Designing a minibinder against a Kineosporia YbaB/EbfC protein

The target is a YbaB/EbfC family nucleoid-associated protein from Kineosporia.

Target sequence: MNSPGDPMAEEMAAAVAEFARQRDQLAELTRTLETTTVDVTSDDGLITVSSTLSGTITGLRFKDDSHRDLAASELAAVLLELLDRARRTAAARAAELAGPLAQGPGLADTLVPGDPLGDALAGLDAIFRPGNR

Starting binder sequence: DEESLRRFYESLLARSPGLSPGKRALFAALYERLMRRYRRLARRARRYFGDSDEARRYIAAFARTVEESLDLLARLLRR

In silico complex, binder last:
Amino acid sequence: MNSPGDPMAEEMAAAVAEFARQRDQLAELTRTLETTTVDVTSDDGLITVSSTLSGTITGLRFKDDSHRDLAASELAAVLLELLDRARRTAAARAAELAGPLAQGPGLADTLVPGDPLGDALAGLDAIFRPGNR
Amino acid sequence: DEESLRRFYESLLARSPGLSPGKRALFAALYERLMRRYRRLARRARRYFGDSDEARRYIAAFARTVEESLDLLARLLRR
Repeated sequence: MNSPGDPMAEEMAAAVAEFARQRDQLAELTRTLETTTVDVTSDDGLITVSSTLSGTITGLRFKDDSHRDLAASELAAVLLELLDRARRTAAARAAELAGPLAQGPGLADTLVPGDPLGDALAGLDAIFRPGNR
Repeated sequence: DEESLRRFYESLLARSPGLSPGKRALFAALYERLMRRYRRLARRARRYFGDSDEARRYIAAFARTVEESLDLLARLLRR
């Protein structure tokens, strides 16, 4: 690969570098999604769920013992609602972080709206799209 | 080569049994986009440099990038 000034070799080297740069952007996004957390708290402030932006639940905290006044089915319903909210909040934050990656045309326009992970991955299609513009 | 990349992709799927059908479909669509780009770049390298060591080195670099990208995508989707 030692053909400096050869237009074909330079074009191929640029394609390798661009493809590698897109992989590096994906790696940085992945690391950020795995290390950044959000907290979601119940309306009464008694229960907080923590999730990474990639969807891993990292914590569940009770402010005090007031949750013991709930029937088990009521507590389960609150927890399920909080988990769903945490998933949606994490996905919204992930979409914000992936926004620059989502600027390319293409697959982002064809993904189903409302799938939080799908929205974050819309930007990943732009990374793998040929850079012909 | 392309068969090795397919086997690598399939091994990632096997290690990701918790993916929803929607996530599996998305992963498959992204895999197909990566493979289309890989095939195009591999054809270009062969056209420019023939069946040479230089062409093989570019094609290997593209394959490594596909593998690393697939691994990152699988990790992202498992969450």

All structures and binding effects described here are computed, and none is measured in an experiment.

1. Predicted binding, given L to I at binder position 34, stays about level. Neither design is placed reliably on the target, so this second-helix swap has no contacts to interpret. The starting design remains the current lead.

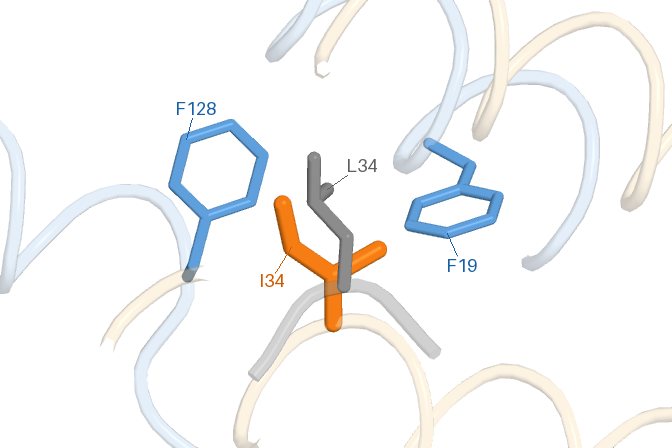
L to I at position 34, with the old side chain in gray, the new one in orange, and target F19 and F128 in blue. The close-ups each come from a single predicted structure, whose polar contacts are dashed; the text follows the consensus of the predictions, so the two can differ.

2. Computed for Y to F at position 38: essentially unaltered binding. The swap removes a hydroxyl from the second helix, leaves the binding mode uncertain and is not kept.

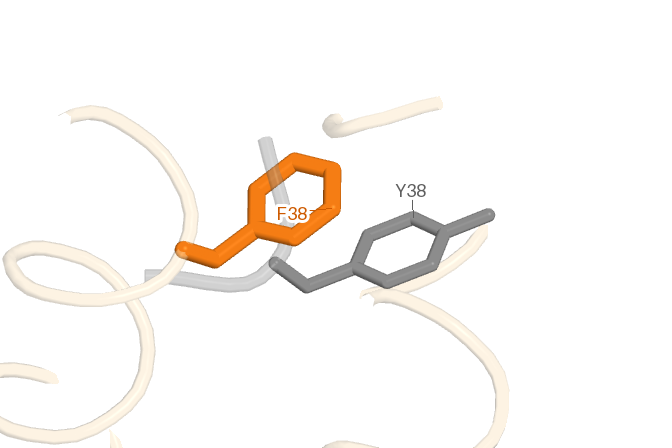
Y to F at position 38, with no target residue near enough to draw.

3. The variant with E to F at position 54 is predicted to bind worse. An aromatic ring replaces a charge on the third helix, but without a trustworthy complex the cause is unclear.

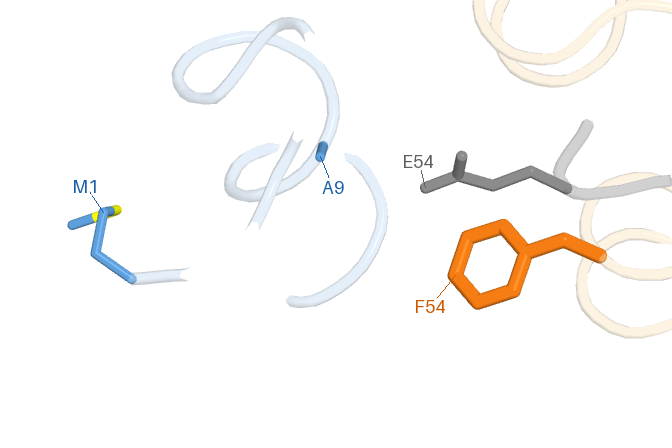
E to F at position 54, with target M1 and A9.

4. Modelled binding, given R to Y at position 33 and L to T at position 77, drops. The second helix loses a charge and the third a hydrophobic side chain. Placement is still unresolved, and neither swap can be singled out.

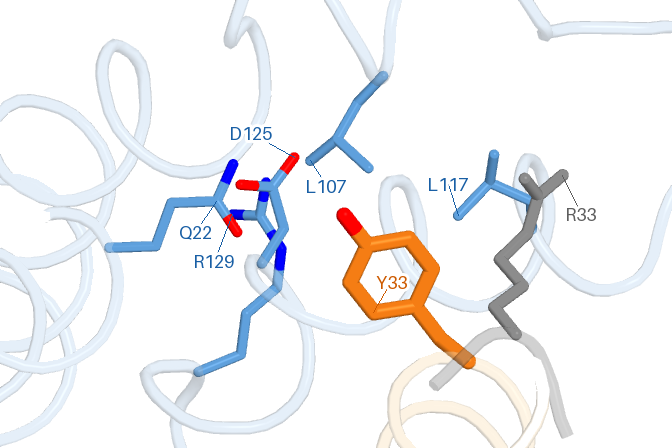
R to Y at position 33, with target Q22, D125 and R129.

5. Computed for A to R at position 29: much tighter binding. The binder now has a well-defined position on the target, yet the new arginine on its second helix makes no lasting contact there, so direct contacts do not explain the gain. This variant becomes the current lead.

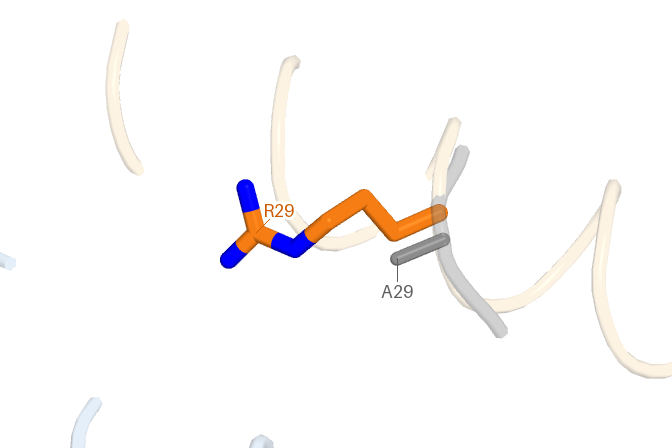
A to R at position 29, with no target residue near enough to draw.

6. The variant with L to Q at position 34 and L to I at position 76 is expected to bind worse than the current lead. Binder L34 rests on target F19, whereas Q34 meets target F128. Binder I76 keeps target L26 and T30 and adds L33 and L121. A polar amide may sit poorly among aromatic rings, though the paired swaps leave that unproven.

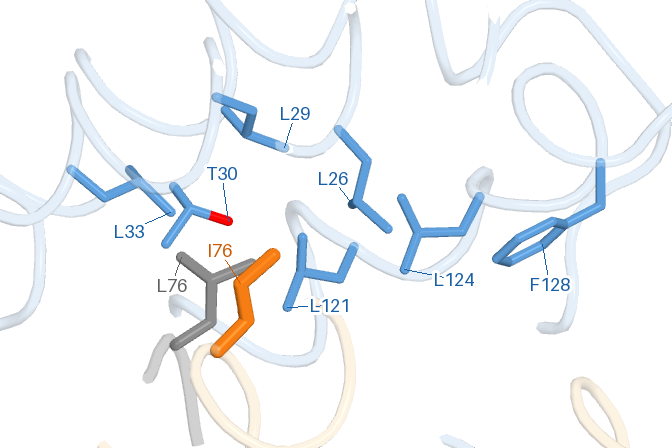
L to I at position 76, with target L26, T30, L33 and L121.

7. Predicted binding, given S to K at position 20, holds roughly steady. Neither side chain at this loop position engages the target consistently, which may be why the added charge matters little. Serine stays.

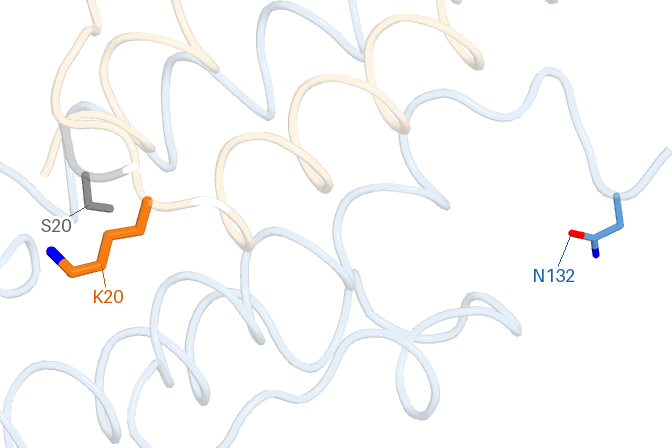
S to K at position 20, with target N132.

8. Computed for E to D at position 54: about the same binding. The glutamate only grazes target M1, N2 and A9, while the shorter aspartate lies against M1 and hydrogen-bonds to its backbone. Elsewhere, binder K23 gains a salt bridge to target D115, but binder L72 and L76 lose some packing. These changes may cancel, and the swap is not kept.

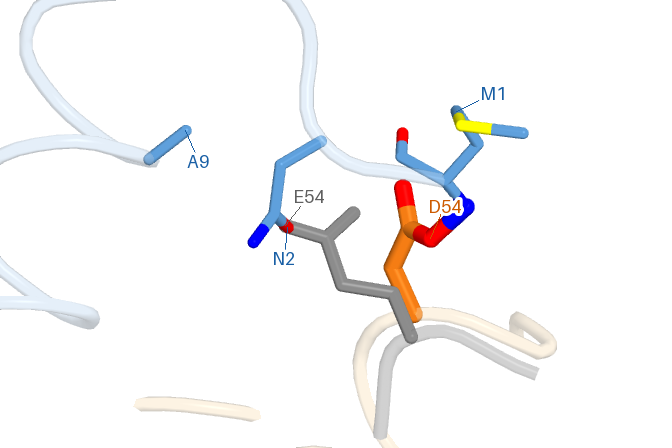
E to D at position 54, with target M1, N2 and A9.

9. The variant with L to M at position 76 is modelled to bind about as well. Leucine, late in the third helix, touches target L26 and T30. Methionine keeps T30 and trades L26 for target L29, L117, L121 and L124. This leucine-rich patch seems to accept either hydrophobic side chain, and the current lead stands.

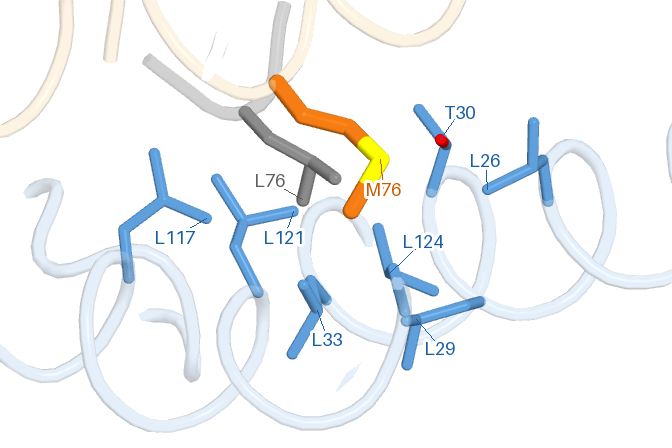
L to M at position 76, with target L26, L29, T30, L117, L121 and L124.

10. Predicted binding, given F to Y at position 62, falls sharply. The phenylalanine on the third helix sits against target M12, A15, V16 and F19, and tyrosine retains only V16 and F19. Binder Y48 also loses its hold on target E11 and M12. This nonpolar surface probably has neither room nor a partner for the added hydroxyl.

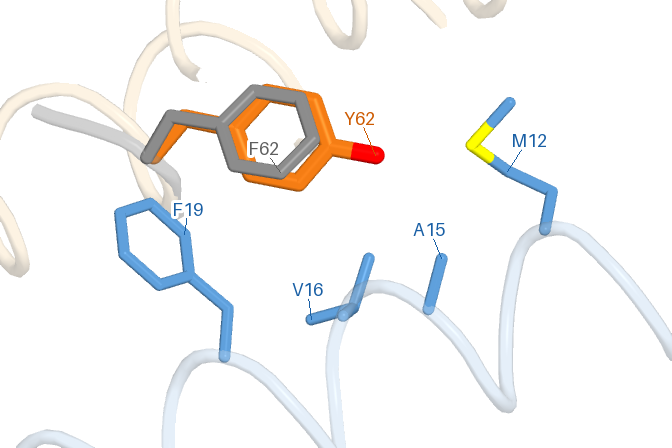
F to Y at position 62, with target M12, A15, V16 and F19.

11. Computed for Y to R at position 48 and A to T at position 61: weaker binding. Binder Y48, on the second helix, covers target M8, E11 and M12 and hydrogen-bonds to E11. Arginine keeps M8 and forms a salt bridge with E11 but gives up M12. Binder A61 fits against target V16, which threonine only brushes. Lost packing at either site could be responsible.

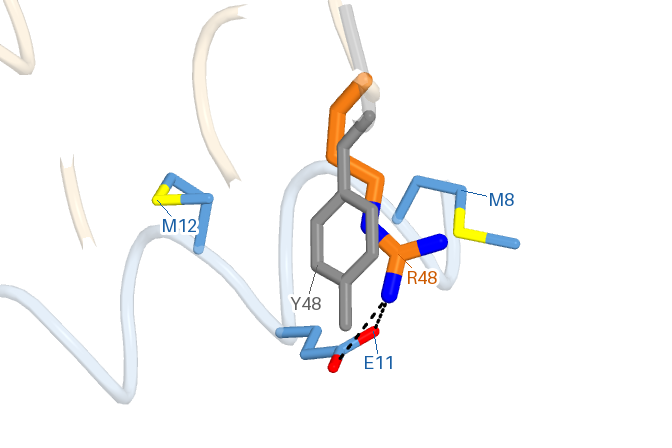
Y to R at position 48, with target M8, E11 and M12.

12. The variant with A to Y at position 61 is predicted to bind worse. Both residues touch target V16, but with tyrosine, binder F49 loses target A9 and binder L72 loses target R23. The bulky ring may nudge the helices apart where alanine lets them sit close.

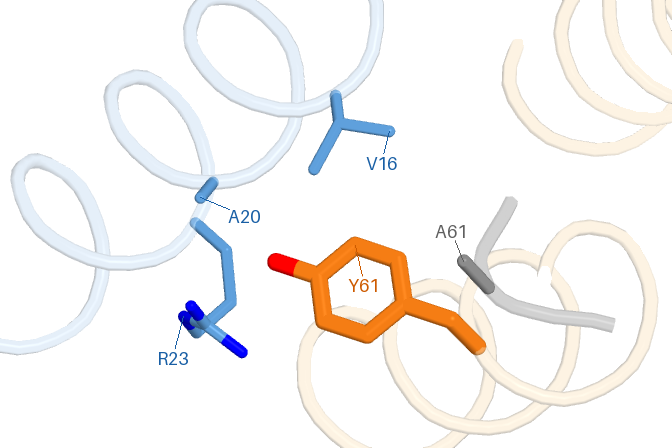
A to Y at position 61, with target V16, A20 and R23.

13. Modelled binding, given T to N at position 65, declines. Both side chains meet target F19 from the middle of the third helix, and asparagine adds a hydrogen bond to the backbone of target A20. That bond may not repay the cost of taking an amide out of water and losing threonine's methyl group.

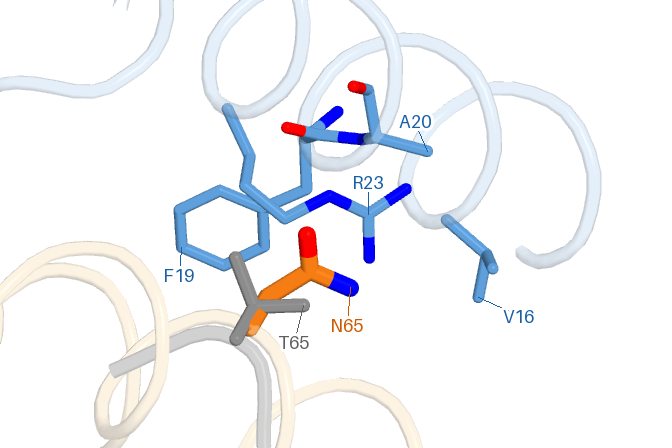
T to N at position 65, with target F19 and A20.

14. Computed for L to M at position 72: weaker binding. Leucine on the third helix spans target R23, L26, A27 and T30, and methionine lets go of T30. The salt bridge from binder R44 to target E11 also disappears. Branched leucine plausibly fills this site better than a flexible, unbranched chain.

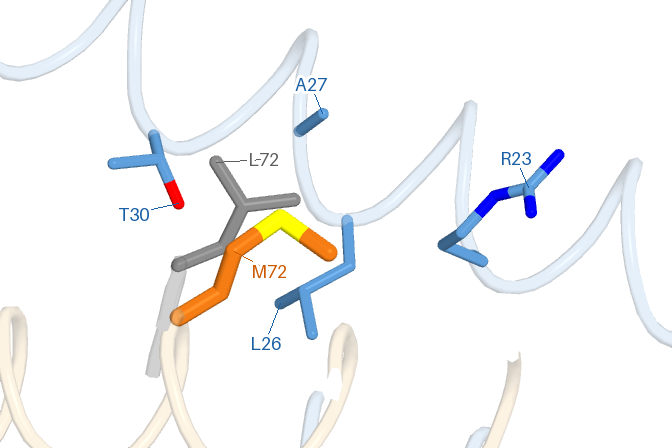
L to M at position 72, with target R23, L26, A27 and T30.

15. The variant with K to R at position 23 and L to E at position 41 is predicted to bind better. Both sit on the second helix. Binder K23 leans on target I127, whereas the arginine forms a salt bridge with target D115. Position 41 only skims target M12 and A15 before and after, and loses a faint touch with F19. The salt bridge is a plausible contributor, but neither swap is tested alone, and lysine makes the same bridge in variant 8 without a gain. Both swaps enter the current lead.

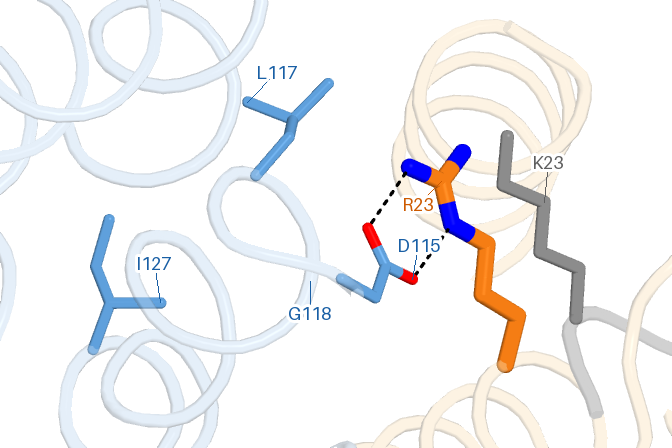
K to R at position 23, with target D115 and I127.

16. Predicted binding, given R to M at position 79, rises. At the binder's last position, arginine touches only target S54, while methionine also reaches target L33 and E34. Binder R29 now meets target L107, and binder L30 and L73 meet target F128. An uncharged, flexible chain probably settles more easily beside the target's L33. The swap joins the current lead.

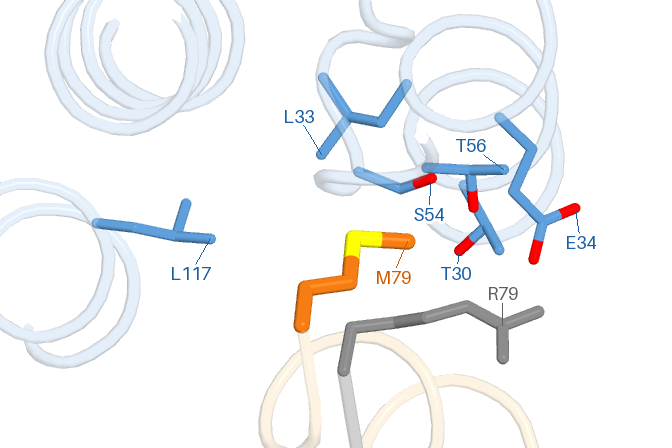
R to M at position 79, with target L33, E34 and S54.

17. Computed for R to Q at position 29: little change in binding. Both side chains lie against target L107, suggesting that the current lead does not depend on a positive charge here. Arginine is retained.

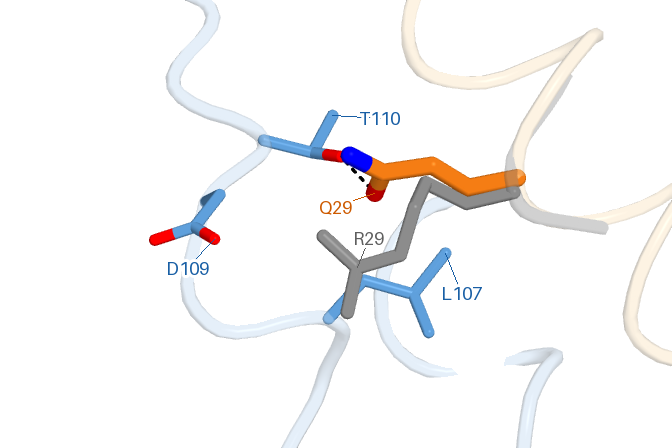
R to Q at position 29, with target L107, D109 and T110.

18. The variant with R to K at position 23 and L to V at position 72 is expected to bind far worse. Lysine loses the salt bridge to target D115 and finds no stable partner. The shorter valine keeps target L26 and A27 but no longer reaches target R23 or T30. Both losses may count, in line with variants 14 and 15, but their shares are unknown.

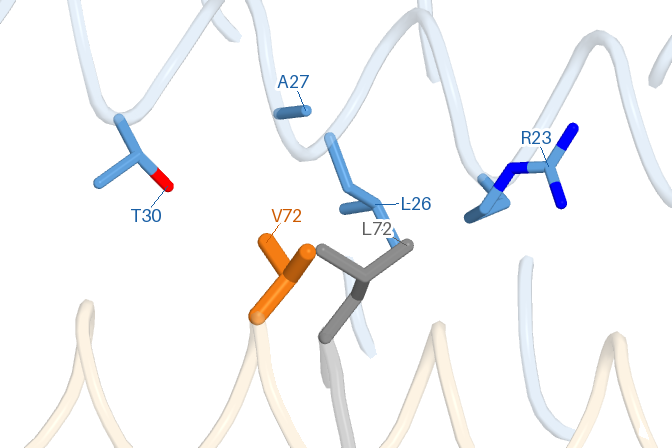
L to V at position 72, with target R23, L26, A27 and T30.

19. Modelled binding, given E to M at position 54, stays about level. Glutamate lightly touches target N2 and A9, and methionine is just as loosely placed by target M1 and N2. This edge of the interface seems to offer little to gain, and the swap is dropped.

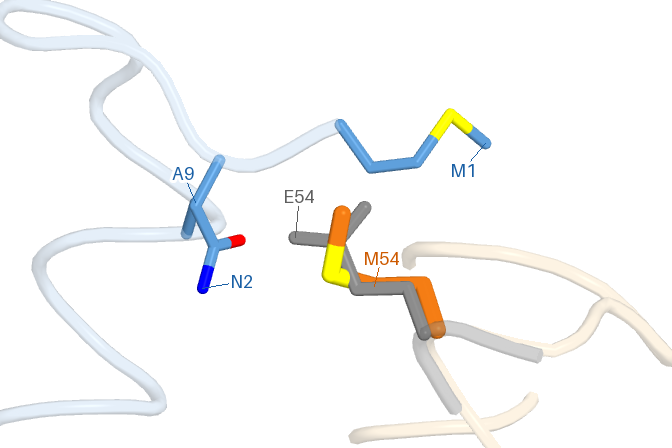
E to M at position 54, with target M1, N2 and A9.

The best design overall is variant 16, which is predicted to bind far better than the start and has a confidently modelled interface. It carries K to R at position 23, A to R at position 29, L to E at position 41 and R to M at position 79.

Final binder sequence: DEESLRRFYESLLARSPGLSPGRRALFARLYERLMRRYRREARRARRYFGDSDEARRYIAAFARTVEESLDLLARLLRM

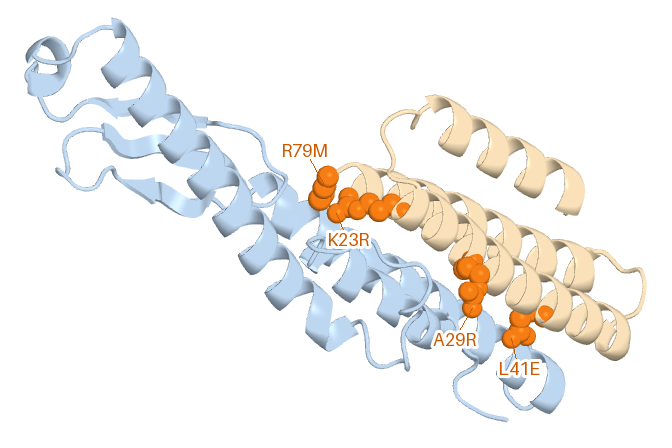
The final complex, with the target in pale blue, the binder in pale orange and the side chains that differ from the start as orange spheres.

Against this target, the predictions favor a closely fitted hydrophobic face built from the binder's second and third helices. Aromatic binder residues Y48, F49, Y58 and F62 cover the target helix from M8 to F19, alongside a small alanine at 61 and a threonine at 65. Further along, they favor leucine at 72, leucine or methionine at 76, and methionine at 79, while binder L30, L34 and L73 gather around target F128.

Around that face, the favored design pairs opposite charges: binder R23, R33, R37, R44 and R75 with target D115, D125, E18, E11 and E34 respectively, and binder E68 with target R23. At binder position 29, arginine does far better than alanine, and glutamine serves about as well in the final design. The predictions argue against a hydroxyl on the ring at 62, bulk at 61, asparagine at 65, methionine at 72 and phenylalanine at 54. An added hydrogen bond or a wider spread of contacts does not by itself improve predicted binding.